The starting design is a nanobody that sits against strands and loops of a ChrR cupin-like domain-containing protein from Rhodococcus jostii. All structures and binding outcomes here are computed from models of the two proteins together, and none is measured.

Target: MPKPEMEFHRTQARWVQPEDAAPGVWEQQLSHDPETGDTSLLQRYDPGTRTTAGVITHEFWEEVLLLEGDLRDITLNRTFTAGMYACRPPGMRHGPYLSTLGCLMFVNTRYPTGA

Starting nanobody: QVQLQESGGGLVQAGGSLRLSCAASGNTYSIQFTGWYRQAPGKERELVASIFALGLIYYADSVKGRFTISRDNAKNTVYLQMNSLKPEDTAVYYCAAVVPDEDNTDEDDPKLKIYWGQGTQVTVSS

Modelled complex:
């Protein structure tokens, strides 16, 4: 079953803290495909949030558009700002991150079809 | 260049209210972030509340439910409504605005520049 058919609507103000994320990381699910696990969400870092130590990898494709704020990749020693985009294939090493001002991101995750 | 002018501080009894204003002038269309910070004597300056250009808002835990940040774009002014004030809120309050650094040439490592107001004293008596 694919993601639901959804026209423009206000996003909900329900932010959830993922269990395995650093303090100050919040997510709001926008859409979800229950068969594949594919998800679109908003991700928010509170000011001063640092992800857990260590480089991050995922089993899914991850696309990120940075909507507001700053995001410093500590390994690369580079700061990303609003308007910047990342496309990460499964297994891509990235981060960890620090957000000094806080940030808001649109995130889409998609699992490779193993079908 | 951005210039910031705070106003609205003063002396107030515990439980009272104040409204701070941060009027911005100069190159205000570039502002991506406006924040209210405070510094009590002997303490480090801390972020109290902030608002991004697209409307993302943050409050420190110590002020949630009591303080409200808002923005009037026509006046280039950001407000901090402070209700239910406590003696622990006594501090100099500073407005800060963040813009892209115009001298930066590395599009893959953009730089940000911060501008500060002069500060306004808030004193909450018990």
């Amino acid at each position: 079953m694919p993601k639901p058919e959804m026209e423009f609507h206000r996003t909900q103000a329900r932010w959830v803290q993922p269990e395995d994320a650093a303090p100050g990381v919040w997510e709001q699910q926008l859409s979800h495909d229950p068969e594949t696990g594919d998800t679109s969400l908003l991700q928010r870092y509170d000011p001063g949030t640092r992800t857990t130590a260590g480089v991050i990898t995922h089993e899914f494709w991850e696309e990120v558009l940075l909507l507001e704020g700053d995001l410093r990749d500590i390994t690369l020693n580079r700061t990303f700002t609003a308007g910047m985009y990342a496309c990460r294939p499964p297994g891509m090493r990235h981060g960890p991150y620090l957000s000094t001002l806080g940030c808001l991101m649109f995130v889409n995750t998609r699992y490779p079809t193993g079908a | 260049q951005v210039q910031l002018q705070e106003s609205g501080g003063g002396l107030v009894q515990a439980g009272g209210s104040l409204r701070l204003s941060c009027a911005a002038s100069g190159n205000t269309y570039s502002i991506q972030f406006t924040g209210w910070y405070r510094q009590a004597p002997g303490k480090e300056r801390e972020l109290v509340a902030s608002i991004f250009a697209l409307g993302l808002i943050y409050y420190a835990d110590s002020v949630k439910g009591r303080f409200t940040i808002s923005r009037d774009n026509a006046k280039n002014t950001v407000y901090l409504q402070m209700n239910s004030l406590k003696p622990e809120d006594t501090a100099v309050y500073y407005c800060a605005a963040v813009v892209p650094d115009e001298d930066n040439t590395d599009e893959d490592d953009p730089k940000l520049k911060i501008y500060w107001g002069q500060g306004t004293q808030v004193t909450v008596s018990s």

Residues are numbered sequentially along each chain, without an antibody scheme. In the binder's CDR2 loop, Phe52 lies against target Glu68, Gly69, Leu101 and Gly102, while the backbones of Ala53 and Leu54 hydrogen-bond to that glutamate. Binder Tyr58 rests on target Asp46 and Pro47, and binder Phe33 and Val98 meet target Leu101. A stretch of CDR3, from Asp106 to Leu112, covers a second patch formed by target Arg78, Thr79, Thr81 and Met84.

## Mutant 1: V99T

What does V99T do in CDR3?

Prediction: The modelled interaction is about the same. Neither valine nor the similarly shaped threonine keeps a lasting contact with the target, and the starting design remains the running best.

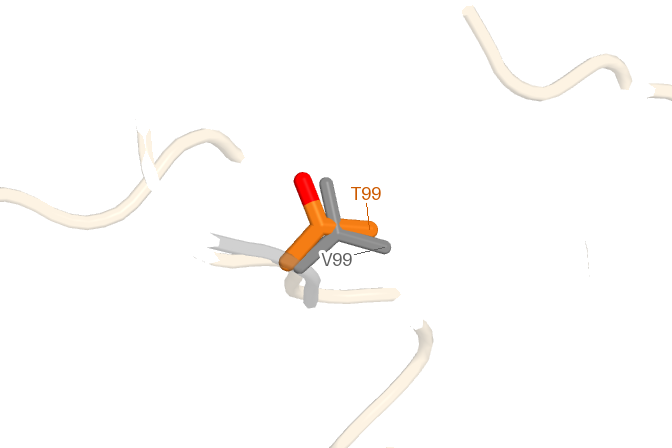
V99T, with the old side chain gray and the new one orange; target residues, blue in close-ups, are too distant to appear here. In every panel, a dashed line is a polar contact in that particular model; the description keeps to bonds found in a majority of the models.

## Mutant 2: L54I

Does moving a side-chain branch with L54I matter in CDR2?

Prediction: This mutant is predicted to bind worse. Ile54 keeps leucine's contacts with target Glu68 and reaches target Leu104, but binder Ala53 loses its backbone hydrogen bond to Glu68. Branching nearer the backbone may disturb the loop, outweighing the contacts gained here and elsewhere.

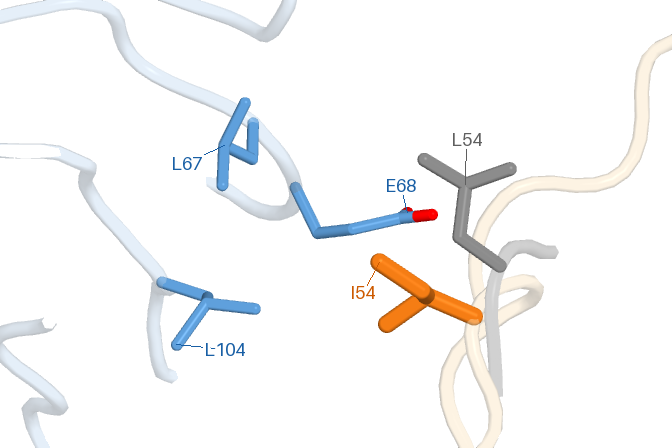
L54I beside target Leu67, Glu68 and Leu104.

## Mutant 3: D108S

What happens when D108S removes a negative charge from CDR3?

Prediction: The replacement is predicted to be harmless. Aspartate only grazes target Arg78, Phe80 and Met84. Serine forms a hydrogen bond to Arg78, but brings no clear benefit and is not kept.

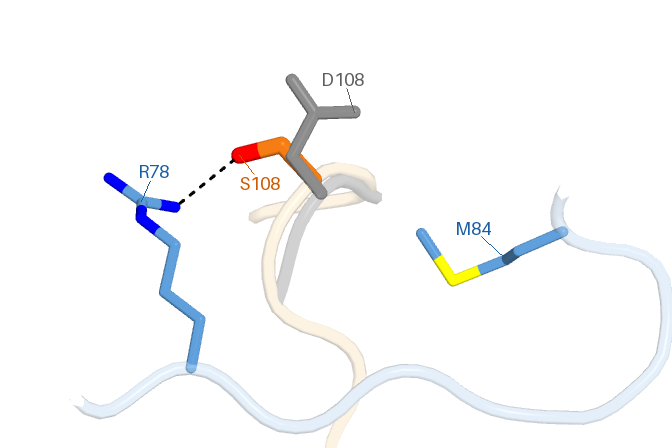
D108S with target Arg78 and Met84.

## Mutant 4: P110T

How does CDR3 respond to P110T?

Prediction: Modelled binding hardly changes. Proline rests on target Thr81 and Met84. Threonine, which has the backbone NH that proline lacks, makes a backbone-to-backbone hydrogen bond with target Thr79 and stays against Thr81, but gives up Met84.

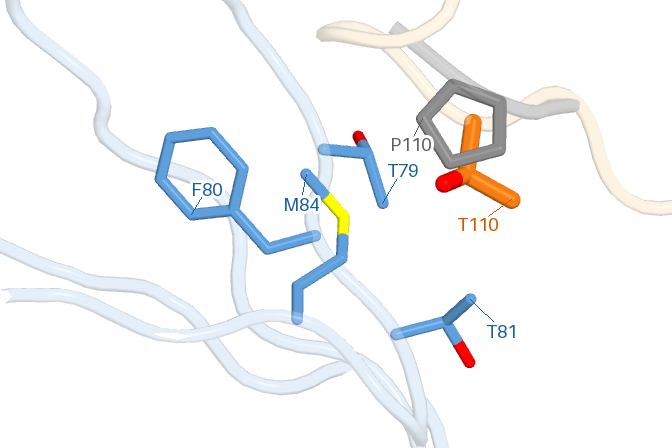
P110T with target Thr79, Phe80, Thr81 and Met84.

## Mutant 5: D109Q

What follows when D109Q puts a longer, neutral side chain in CDR3?

Prediction: The mutant is about as likely to bind, by the model. Glutamine lies against target Arg78 as aspartate does, but drops the hydrogen bond to the backbone of target Thr79, suggesting that this bond is dispensable.

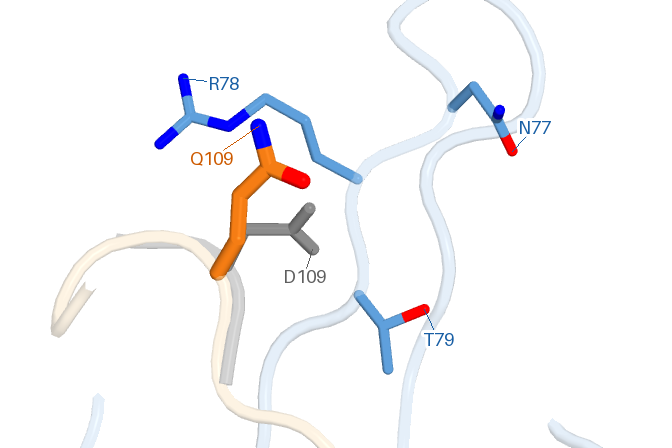
D109Q near target Asn77, Arg78 and Thr79.

## Mutant 6: D109N

And D109N, which removes the charge while keeping the size?

Prediction: Expected binding stays level. Asparagine preserves both of aspartate's contacts, and the backbone of binder Asp108 gains a hydrogen bond to target Arg78. Despite the nearby arginine, position 109 does not seem to need a negative charge.

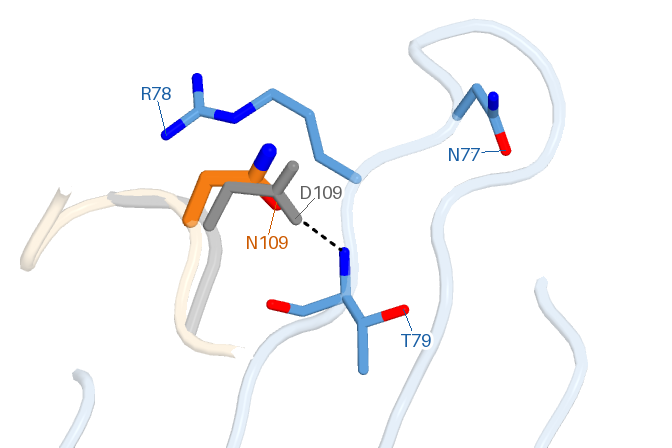
D109N near target Asn77, Arg78 and Thr79.

## Mutant 7: D108L

How does the hydrophobic replacement D108L fare?

Prediction: It is predicted to be neutral. Like aspartate, leucine only skims target Arg78, Phe80 and Met84, so it probably buries little surface. A new hydrogen bond from the backbone of binder Gly55 to target Glu68 brings no evident gain.

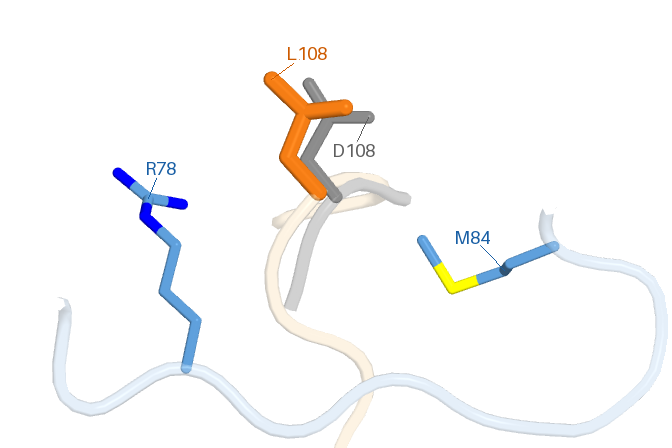
D108L alongside target Arg78 and Met84.

## Mutant 8: D108N

What about the more conservative D108N?

Prediction: The modelled interaction holds steady. Asparagine has the same faint contacts as aspartate, consistent with a tolerant position at the rim of the interface. The starting design is still the running best.

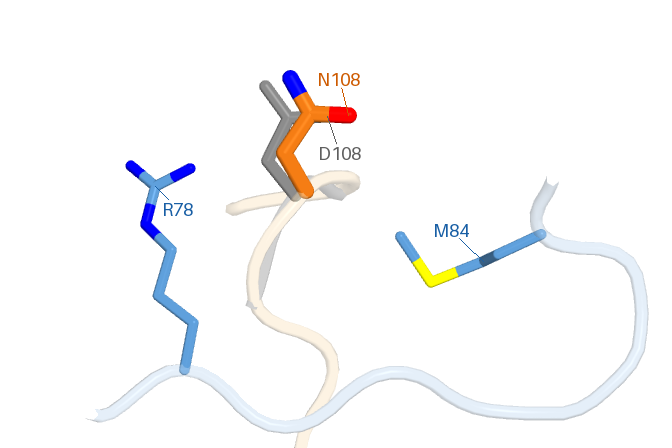
D108N alongside target Arg78 and Met84.

## Mutant 9: Y58E

What does Y58E do by exchanging a CDR2 ring for an acid?

Prediction: The mutant is far less likely to bind, by the model. Tyrosine covers target Asp46 and Pro47, whereas with glutamate the binder cannot be placed reliably, so its contacts are unknown. Losing the ring and bringing a negative charge near Asp46 are plausible causes.

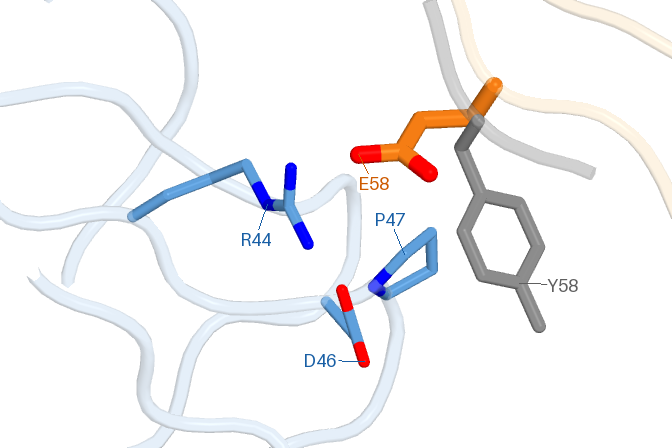
Y58E with target Arg44, Asp46 and Pro47.

## Mutant 10: P110A

How does a small side chain, from P110A, compare with proline?

Prediction: The modelled interaction gets stronger, and this mutant becomes the running best. Ala110 touches target Thr81 and hydrogen-bonds backbone to backbone with target Thr79. Proline's contact with target Met84 goes, as does that of binder Leu112 with Thr81. Threonine makes the same bond without a gain, so the bond alone is not the explanation; alanine's smaller, unbranched side chain may fit more easily.

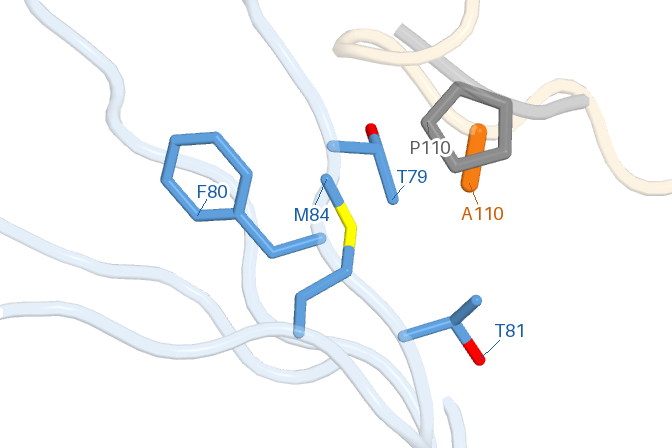
P110A with target Thr79, Phe80, Thr81 and Met84.

## Mutant 11: Y58I/E107F

With Ala110 in place, what comes of Y58I/E107F?

Prediction: The pair is predicted to be harmful. Ile58 retains tyrosine's contact with target Pro47 but loses target Asp46, while residue 107 merely brushes target Met84 before and after. Binder Leu56 gains contact with target Glu68. The missing ring at 58 is the likelier cause, though the two replacements are not separated here.

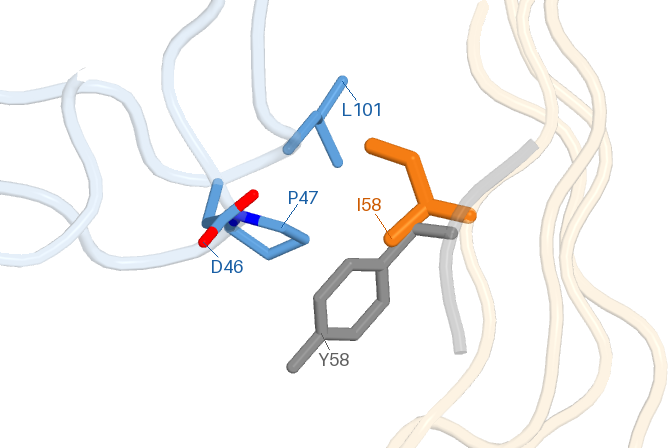
Y58I with target Asp46, Pro47 and Leu101.

## Mutant 12: A53P

What happens when A53P brings proline into CDR2?

Prediction: This mutant is predicted to bind better, and Pro53 joins Ala110 in the running best. In this background, alanine and proline both make only glancing contact with target Glu68, so the contacts do not explain the gain. Proline restricts the backbone and may steady the loop in a suitable shape.

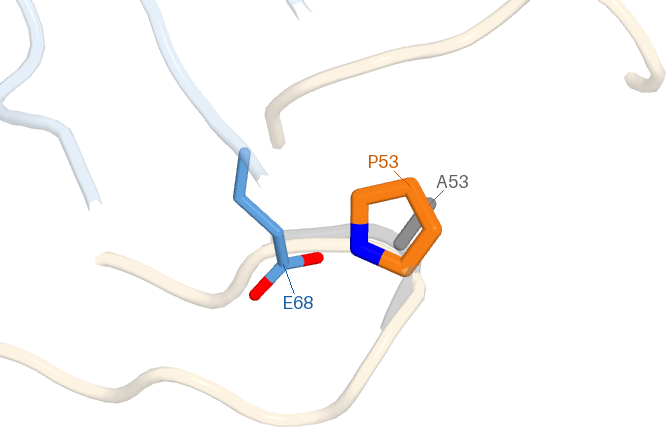
A53P next to target Glu68.

## Mutant 13: F33M/Y58F

How does F33M/Y58F, changing CDR1 and CDR2 together, turn out?

Prediction: The pair is predicted to be helpful, and both replacements are carried forward. Met33 has much less contact with target Leu101 than phenylalanine does. Phe58 keeps target Asp46 and Pro47 and adds Arg44, Tyr45 and Gly102, while binder Leu56 settles against target Glu68 and Cys103. Without its hydroxyl, the ring at 58 may sit more snugly, but neither replacement can be credited alone.

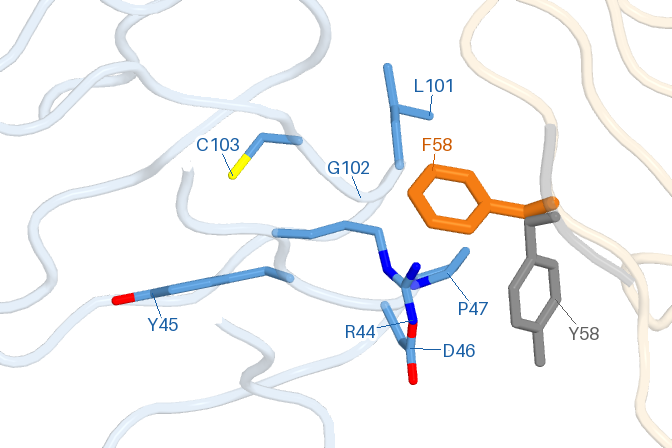
Y58F among target Arg44, Tyr45, Asp46, Pro47 and Gly102.

## Mutant 14: F52M/D108Y

What is the effect of F52M/D108Y, which removes one ring and adds another?

Prediction: The modelled interaction gets weaker. Met52 keeps phenylalanine's contacts with target Glu68, Gly69 and Leu101 and adds Gly102, while residue 108 stays peripheral. Binder Leu112 regains target Thr81, but binder Leu56 no longer rests on Glu68, and binder Phe58 loses target Arg44 and Gly102. The ring at 52 may help organize its neighbours, although Tyr108 could share the blame.

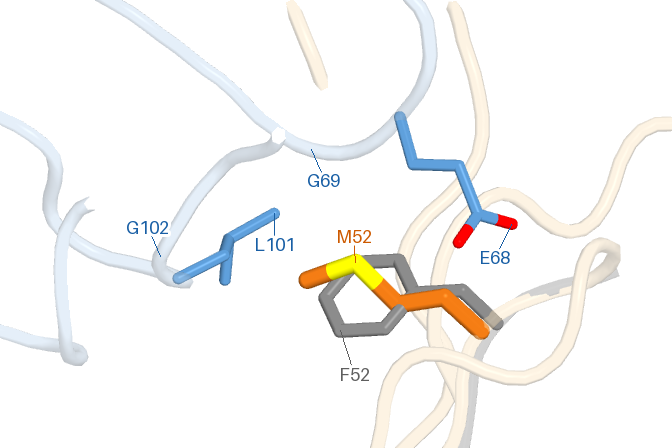
F52M against target Glu68, Gly69, Leu101 and Gly102.

## Mutant 15: F52R

What if F52R places a positive charge near target Glu68?

Prediction: The mutant is predicted to bind far worse. Arginine touches target Glu68, Gly102 and Cys103 and hydrogen-bonds to the backbone of target Leu101, but forms no salt bridge and lacks the ring's packing on Gly69 and Leu101. Although binder Met33 gains contact with Leu101, binder Leu56 loses its hydrogen bond to Glu68 and its packing on Glu68 and Cys103. Burying an unpaired charge probably adds to the cost.

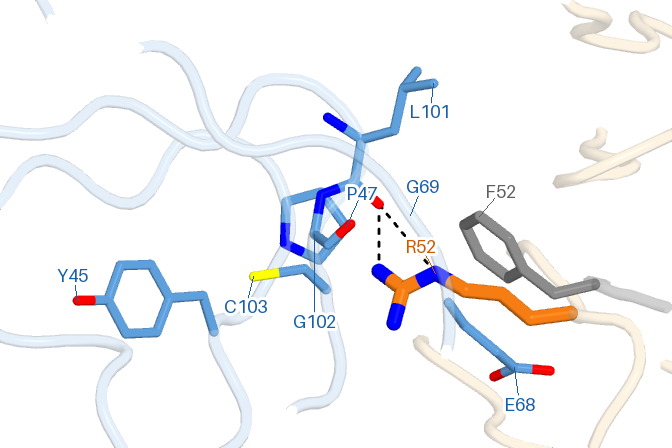
F52R among target Glu68, Gly69, Leu101, Gly102 and Cys103.

## Mutant 16: E107P

Does a proline in CDR3, from E107P, change anything?

Prediction: Computed binding is much the same, and the replacement is not kept. Glutamate and proline alike only graze target Met84, so there seems to be little to gain or lose.

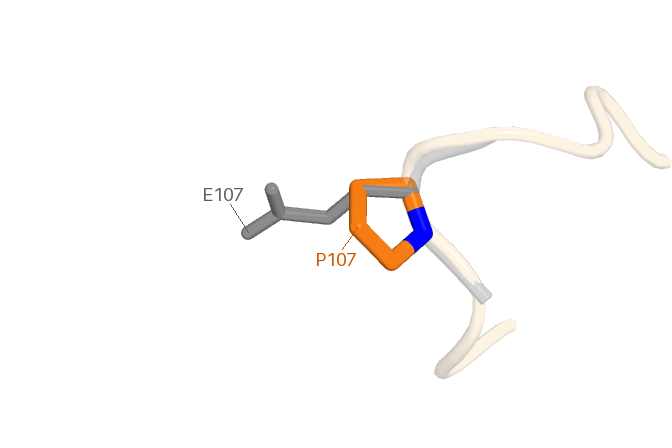
E107P, with no target residue near enough to be drawn.

## What this target wants

The best design overall carries F33M/A53P/Y58F/P110A. It is predicted to bind far better than the starting design, and its interface is modelled with confidence.

Final nanobody: QVQLQESGGGLVQAGGSLRLSCAASGNTYSIQMTGWYRQAPGKERELVASIFPLGLIFYADSVKGRFTISRDNAKNTVYLQMNSLKPEDTAVYYCAAVVPDEDNTDEDDAKLKIYWGQGTQVTVSS

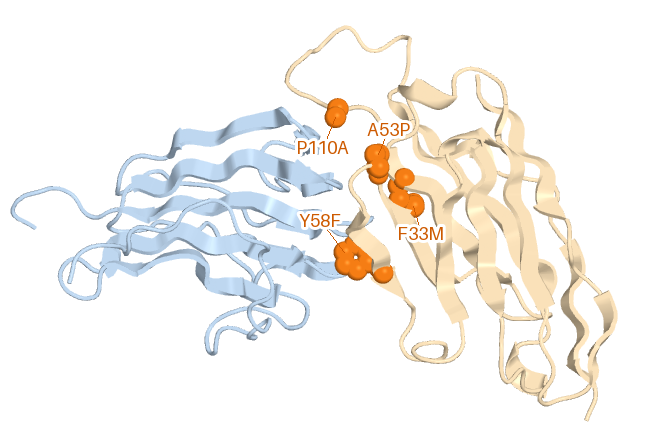
The final complex, with the target pale blue, the binder pale orange and the side chains of F33M/A53P/Y58F/P110A as orange spheres.

The predictions favor a binder anchored by aromatic rings in CDR2: Phe52 over target Glu68, Gly69 and Leu101, and Phe58 along target Arg44 to Pro47. Phe58 is supported only in combination with binder Met33. Between the rings, the favored loop has proline at 53 and leucine at 54, with the backbones of Leu54 and Leu56 hydrogen-bonding to target Glu68.

At the second patch, they favor a small alanine at binder position 110, pairing its backbone with target Thr79 and touching target Thr81, which also hydrogen-bonds to binder Gln32. Binder positions 99, 107, 108 and 109 tolerate every single replacement tried, without a predicted gain.

Above all, the predictions argue against trading the rings for charged residues, as with arginine at 52 or glutamate at 58. They also disfavor isoleucine at 54 and, on the less direct evidence of paired replacements, methionine at 52 and isoleucine at 58.